The target was a cytochrome P460 domain-containing protein from Bacteroidota.

Target sequence: MQTADHDAQITASLNGVAYSSDYKNWKIISITDKYDGGSMRVVYANDIMVKAIKSGTIPFPDGAKIVKAVWGKQKPDAEGIVRPGNFQNVQFMVKDGKKYQQTEGWGFAKFDGFGLKAYGKTSLFDRTCINCHRLLVPENDFVFNIPTKNK

Starting minibinder sequence: GSYEFDVLADNPDEAIKVALIQMLYFFDPDKFKTMDDATDYVEGLSDEEAKELAEKYDVTVTVIR

This is the structural model for those sequences.
């Protein structure tokens, strides 16, 4: 079964952001162990997003995409190493300034569990996402996890 | 004490719900451990129930757009 055919069977988020497994081929820009949240997170960025990060381009251009994959954490092993636990969700940010004017040009989506069920019963989800992001990271075009630059 | 929020929303009813989600997540973290926990709770409220809760806790909302 082709991955693209499987992706097409997954119901898109209410705002039209579709699940795509293509992010697994993208560059990883961050890996974090969120101490307080009990999760491990991998952040992927497509080529457009990576180029914009490297050039310091803000706001990010249309077509820029960021995906955060979230896993639980296993109990530390005998050597104290913590490995990813169960897959929890994958979260998309897709830049399209015309389509997502109401949310600062970003389409937000979360796909929960192995069934990749799109989260949210109403538009409240993406309004909640943008309001938290605009509060915490307005200087980075509302994007967390941008790698630190030293020149 | 009161809670004051500036929110991006399409209408006042949505703005009240966004503000409640932020209030619950930030000020009752033992019950609402993630933003989605607060979102799930508030999505379960009618617009009328949300307004009553906001009034009870003196939540002031300014819509920005």
């Amino acid at each position: 079964m082709q991955t693209a055919d499987h992706d097409a069977q997954i119901t898109a988020s209410l705002n039209g952001v579709a699940y795509s497994s293509d992010y697994k081929n993208w560059k990883i820009i961050s890996i974090t162990d969120k101490y307080d949240g009990g999760s491990m997170r991998v952040v992927y960025a497509n080529d457009i997003m990576v180029k914009a990060i490297k050039s310091g381009t803000i706001p990010f251009p249309d077509g820029a995409k960021i995906v955060k994959a979230v896993w639980g954490k296993q109990k530390p092993d005998a050597e104290g190493i913590v490995r990813p636990g169960n897959f929890q969700n994958v979260q998309f940010m897709v830049k399209d300034g015309k389509k997502y004017q109401q949310t600062e040009g970003w389409g937000f989506a979360k796909f929960d569990g192995f069934g990749l069920k799109a989260y949210g019963k109403t538009s409240l989800f993406d309004r909640t996402c943008i309001n938290c992001h605009r509060l915490l990271v307005p200087e980075n075009d509302f994007v967390f996890n941008i790698p630190t630059k030293n020149k | 004490g009161s809670y004051e929020f500036d929110v991006l929303a399409d209408n006042p009813d949505e703005a009240i719900k966004v503000a409640l989600i932020q209030m619950l997540y930030f000020f009752d973290p033992d019950k609402f451990k993630t933003m989605d926990d607060a979102t799930d709770y508030v999505e379960g409220l009618s617009d009328e129930e949300a307004k009553e809760l906001a009034e009870k806790y003196d939540v002031t909302v300014t819509v920005i757009r």

All structures and outcomes were computational predictions rather than laboratory measurements.

The first trial put valine in place of the binder's Phe26, which lay against target Leu135, and lysine in place of Asp40, which hydrogen-bonded to target Tyr119. Predicted affinity stood below that of the parent, here the starting design. No reliable complex emerged, and the effects of the two mutations could not be separated.

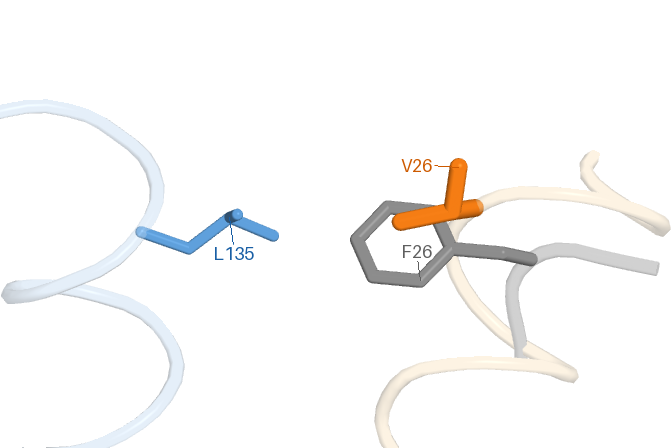
Valine in place of Phe26 near target Leu135, with the old side chain gray, the new one orange and target residues blue. Here and below, any dashes link polar atoms that lie close in one sampled model; the text goes by what most predictions agree on, which may be fewer bonds.

Methionine was next tried in place of Glu43, which hydrogen-bonded to target Thr122 and rested on Leu124. The prediction was a worse binder, with an uncertain pose. Methionine lacks a carboxylate, so lost hydrogen bonding was a plausible cause.

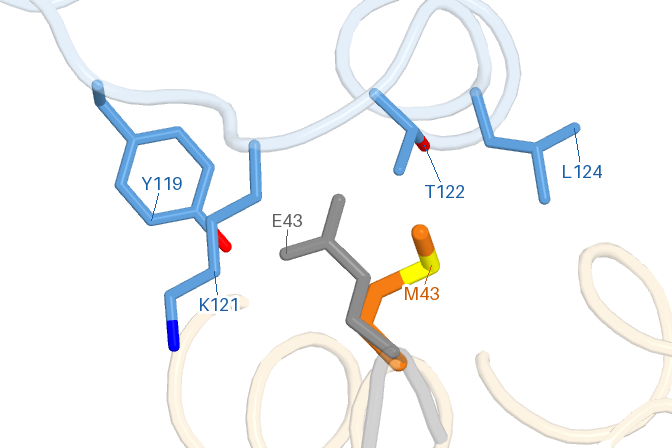
Methionine in place of Glu43, with target Tyr119, Lys121, Thr122 and Leu124.

The third trial combined arginine in place of Glu43 with threonine in place of Asp6, which grazed target Asn131 and Arg134. When these mutations were introduced, predicted binding was weakened, and the pose was unresolved. A positive charge near target Lys121 may have been unfavorable, although neither mutation was tested alone.

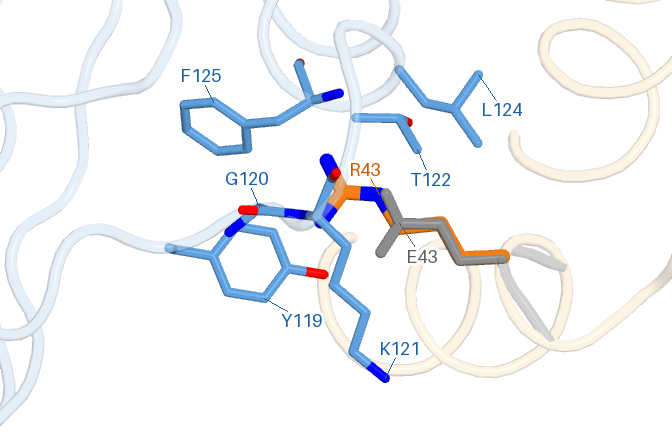
Arginine in place of Glu43, overlaid on the parent's pose, with target Lys121, Thr122 and Leu124.

Asparagine in place of Glu43 put a shorter, neutral side chain at the same contact with target Thr122 and Leu124. Benchmarked against the parent, the variant ranked lower for predicted binding and had no dependable pose. Together, the variants at this position suggested a need for glutamate's charge, its reach, or both.

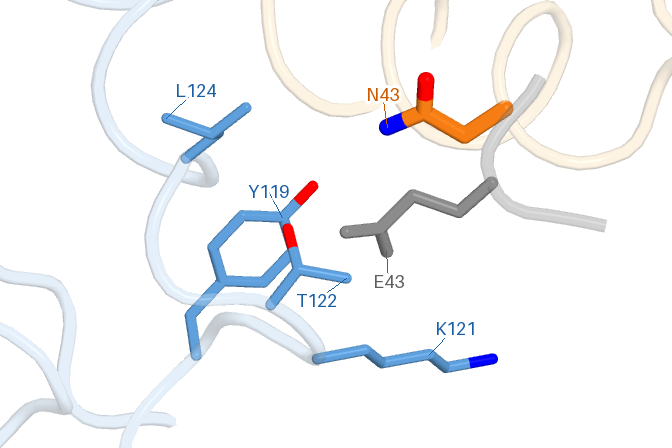
Asparagine in place of Glu43, with target Lys121, Thr122 and Leu124.

Serine was placed at the binder's Asp36, which formed a salt bridge with target Lys110 and touched Tyr119. The prediction flagged this mutation as possibly neutral, and the parent was retained. Serine hydrogen-bonded to Lys110 and stayed against Tyr119, adding a backbone hydrogen bond there, which may have offset the lost salt bridge.

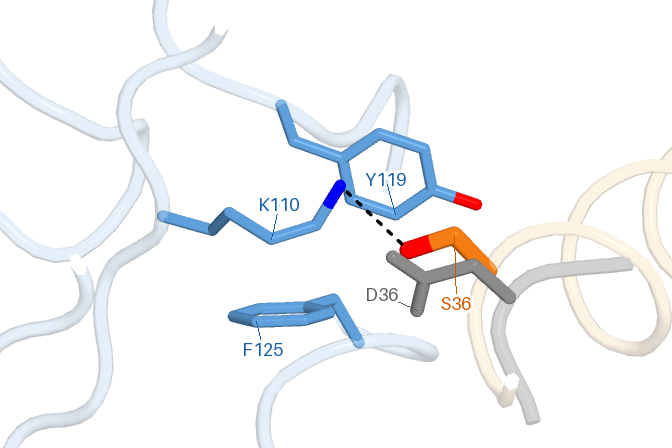
Serine in place of Asp36, with target Lys110, Tyr119 and Phe125.

The sixth trial put isoleucine in place of Val7, which only brushed target Asn131, and glutamate in place of Gly44, which had no persistent target contact. Predicted affinity stood above that of the parent, and both mutations were carried forward. Ile7 packed against Asn131, and Glu44 formed a salt bridge with target Lys121. Elsewhere, binder Val18 gained contact with Arg127, while Ile64 drew back from Arg134. Either the closer packing or the new charge pair could have accounted for the gain.

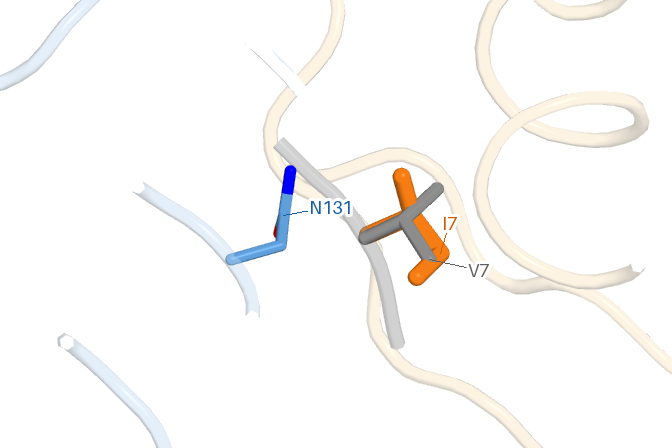
Isoleucine in place of Val7, with target Asn131.

Glycine was then tested in place of Glu14, which hydrogen-bonded to target Ser123 and made both a packing contact and a salt bridge with Arg127. The model indicated a worse binder and could not place it reliably. Removing the side chain presumably eliminated these interactions, and glycine may also have loosened the binder's first helix.

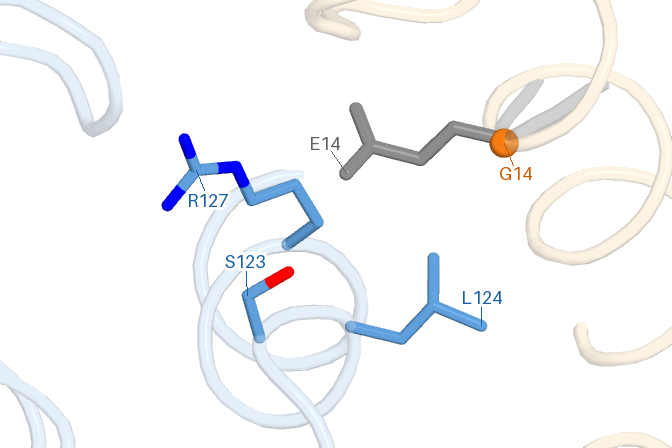
Glycine in place of Glu14, with target Ser123, Leu124 and Arg127.

The next variant had phenylalanine in place of Met35, which sat against target Thr128 and Cys132, and lysine in place of Arg65, which barely reached target Glu104. With both introduced, predicted binding was weakened and the pose became uncertain. A rigid ring may have fitted less well than flexible methionine, but the paired mutation left the cause open.

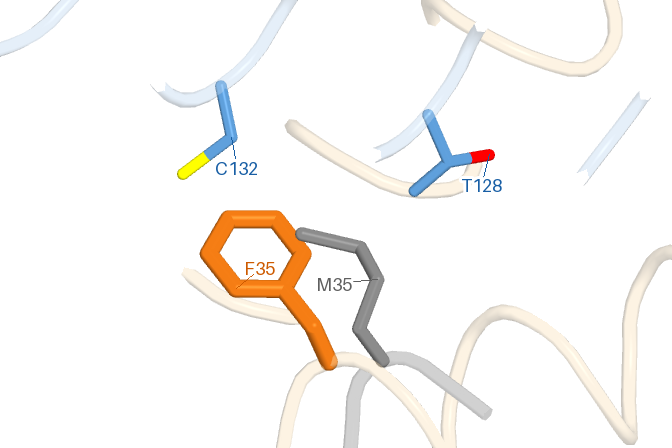
Phenylalanine in place of Met35, with target Thr128 and Cys132.

Phenylalanine was also tried in place of Ile7, the binder strand residue lying against target Asn131. Compared with the parent, the variant ranked far lower for predicted binding. No credible pose was obtained. Since valine and isoleucine had both been accommodated, the ring was probably too bulky for this site.

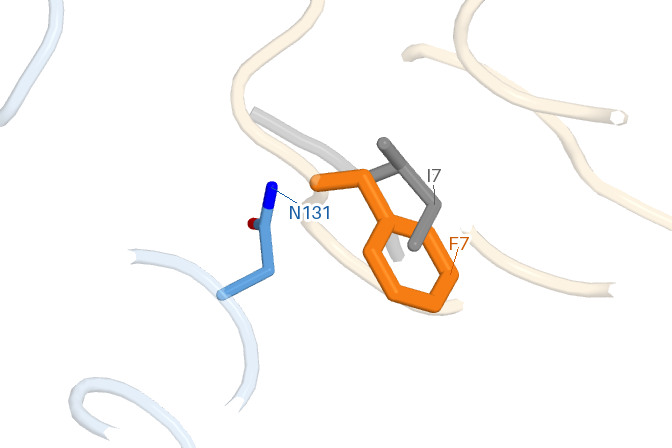
Phenylalanine in place of Ile7, with target Asn131.

The tenth trial put leucine in place of Phe26, which in the current parent only skimmed target Cys132. The prediction pointed to little or no effect on affinity, and the mutation was not kept. Leucine made no lasting target contact, suggesting that the ring had contributed little in this parent.

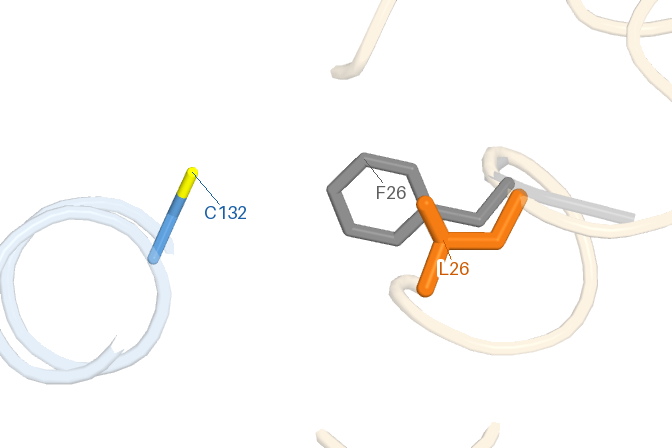
Leucine in place of Phe26, with target Cys132.

Leucine was next tested in place of Ile21, which packed against target Leu124. Predicted affinity stood below that of the parent, and the complex was poorly defined. The two side chains are alike in size and hydrophobicity, so the difference probably lay in their branching.

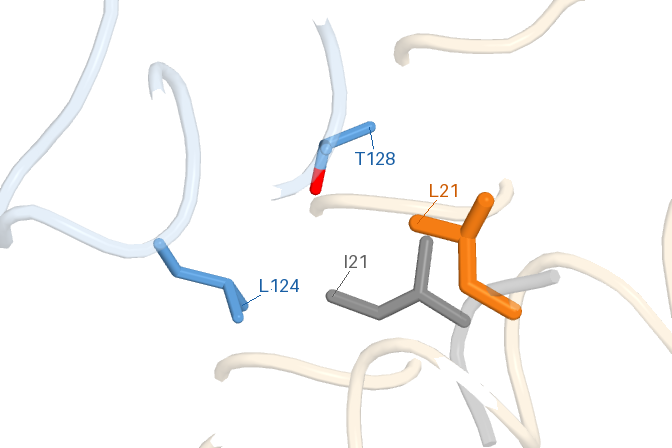
Leucine in place of Ile21, with target Leu124 and Thr128.

The following trial put leucine in place of Gln22, which had only marginal contact with target Asn131 and Cys132. The prediction was a better binder, and it became the parent. Leu22 packed against Cys132, as did binder Phe26, although Asp6 lost a backbone hydrogen bond to target Arg134. A nonpolar side chain probably suited the cysteine's hydrophobic surface better than an amide had.

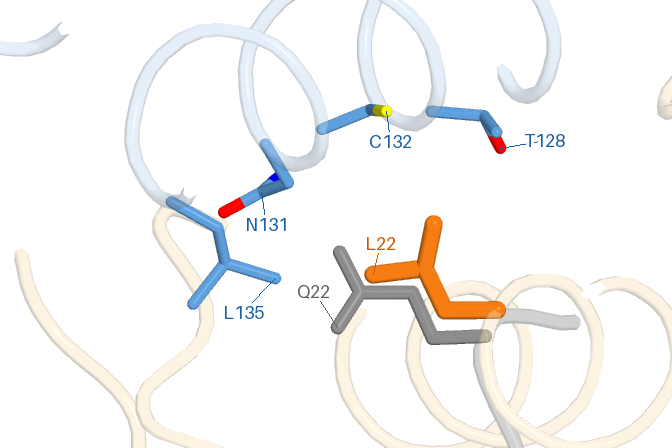
Leucine in place of Gln22, with target Thr128, Asn131, Cys132 and Leu135.

Phenylalanine was then tried in place of Thr39, which contacted target Tyr119 from the binder's second helix. When it was introduced, predicted binding was greatly improved, and the mutation was carried forward. The ring packed against target Tyr119, Gly120, Leu124, Phe125 and Thr128, apparently filling a largely hydrophobic pocket that threonine had been too small to occupy. Nearby, binder Glu43 moved its hydrogen bond from the backbone of Thr122 to that of Lys121. Binder Asp36 lost a backbone hydrogen bond to Tyr119 but also moved clear of the like-charged target Asp112, and Asp6 regained its bond to Arg134.

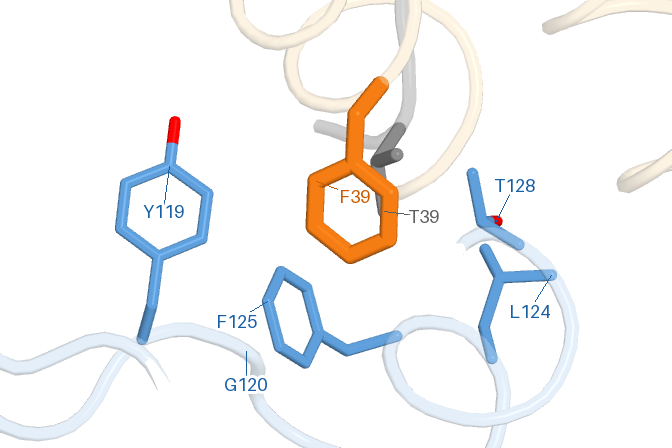
Phenylalanine in place of Thr39, with target Tyr119, Gly120, Leu124, Phe125 and Thr128.

Tyrosine in place of Glu14 put an aromatic ring at the position that engaged target Ser123 and Arg127. Set against the parent, the variant ranked far lower for predicted binding and lacked a trustworthy pose. Like glycine, tyrosine could not form the salt bridge, which suggested that the acidic group mattered.

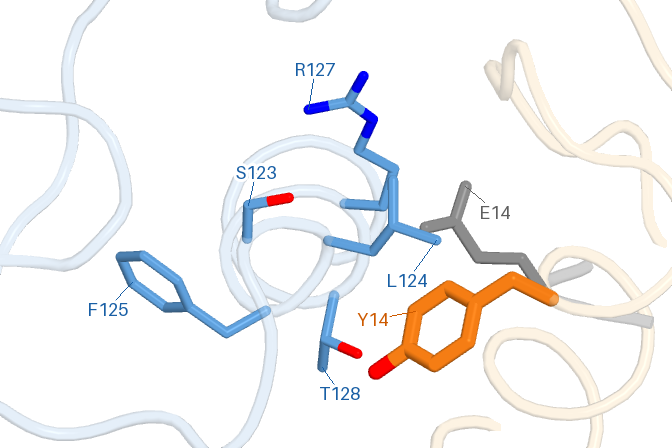
Tyrosine in place of Glu14, with target Ser123, Leu124 and Arg127.

The fifteenth trial put phenylalanine in place of Leu8, which packed against target Glu104 and Ile130 and made a backbone hydrogen bond to Asn131. The prediction flagged a loss of affinity. Phe8 preserved the hydrogen bond and the Glu104 contact but lay against Arg134 instead of Ile130. Trading a hydrophobic partner for a charged one was the likely cost.

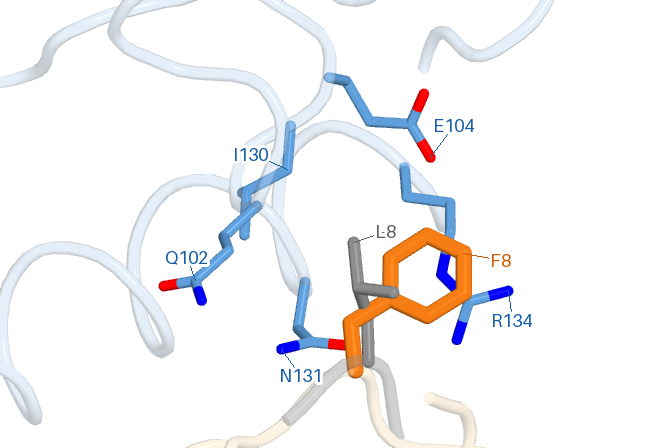
Phenylalanine in place of Leu8, with target Glu104, Ile130, Asn131 and Arg134.

Valine was tested in place of Ile64, by then only loosely in contact with target Arg134. Predicted affinity stood level with that of the parent, which was retained. Valine's contact was similarly faint, consistent with a peripheral position.

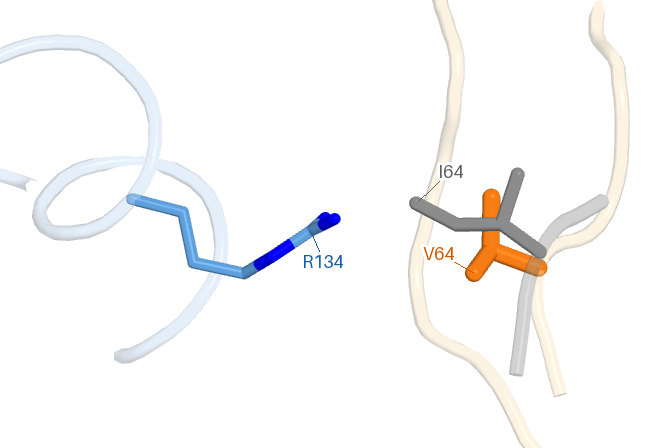
Valine in place of Ile64, with target Arg134.

Tyrosine was tried in place of Ile7, which still packed against target Asn131. The prediction was a much worse binder, with no settled pose. As with phenylalanine, an aromatic ring probably crowded a site suited to smaller, branched side chains.

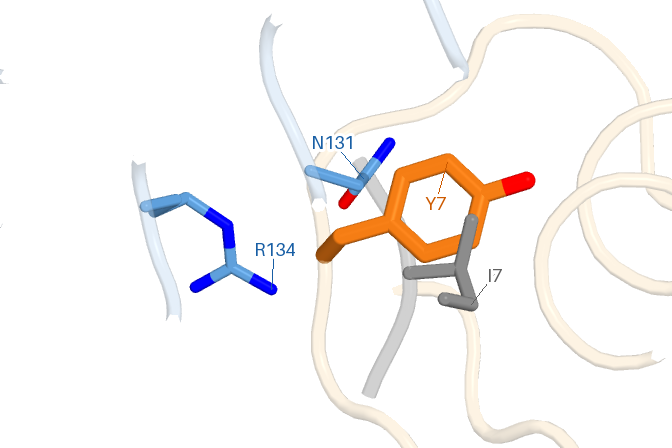
Tyrosine in place of Ile7, overlaid on the parent's pose, with target Asn131 and Arg134.

The best design came from the thirteenth trial and carried isoleucine in place of Val7, leucine in place of Gln22, phenylalanine in place of Thr39 and glutamate in place of Gly44. Its interface was modelled with confidence, and its predicted binding was far better than that of the starting design.

Final sequence: GSYEFDILADNPDEAIKVALILMLYFFDPDKFKTMDDAFDYVEELSDEEAKELAEKYDVTVTVIR

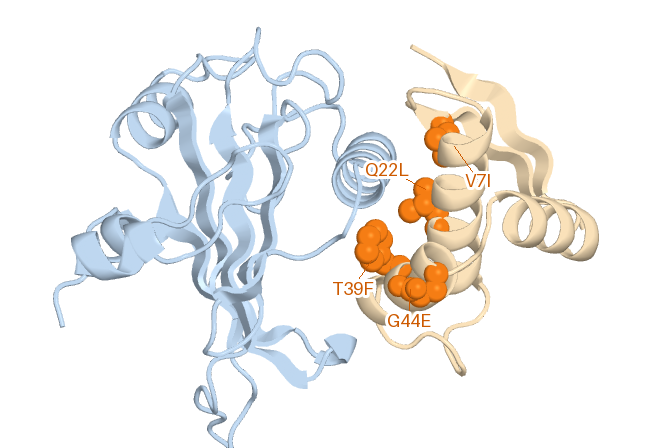
The final complex, with the target pale blue, the binder pale orange and side chains that differ from the start as orange spheres.

Overall, the predictions favored hydrophobic packing along the target's helical surface, flanked by acidic residues. The clearest preference was for phenylalanine at binder position 39, among target Tyr119, Leu124, Phe125 and Thr128. Leucine was favored at 22 against Cys132, isoleucine at 21 against Leu124, and leucine at 8 against Ile130. Position 7 suited a compact, branched side chain beside Asn131. Glutamate was preferred at 14, facing Ser123 and Arg127, and at 43, beside the Lys121–Thr122 loop. Glu44 paired with Lys121, though its benefit was never separated from that of Ile7. Positions 26, 36 and 64 tolerated leucine, serine and valine, respectively. The predictions argued against replacing Glu14 or Glu43, exchanging Ile21 for leucine, or placing aromatic rings at positions 7 and 8.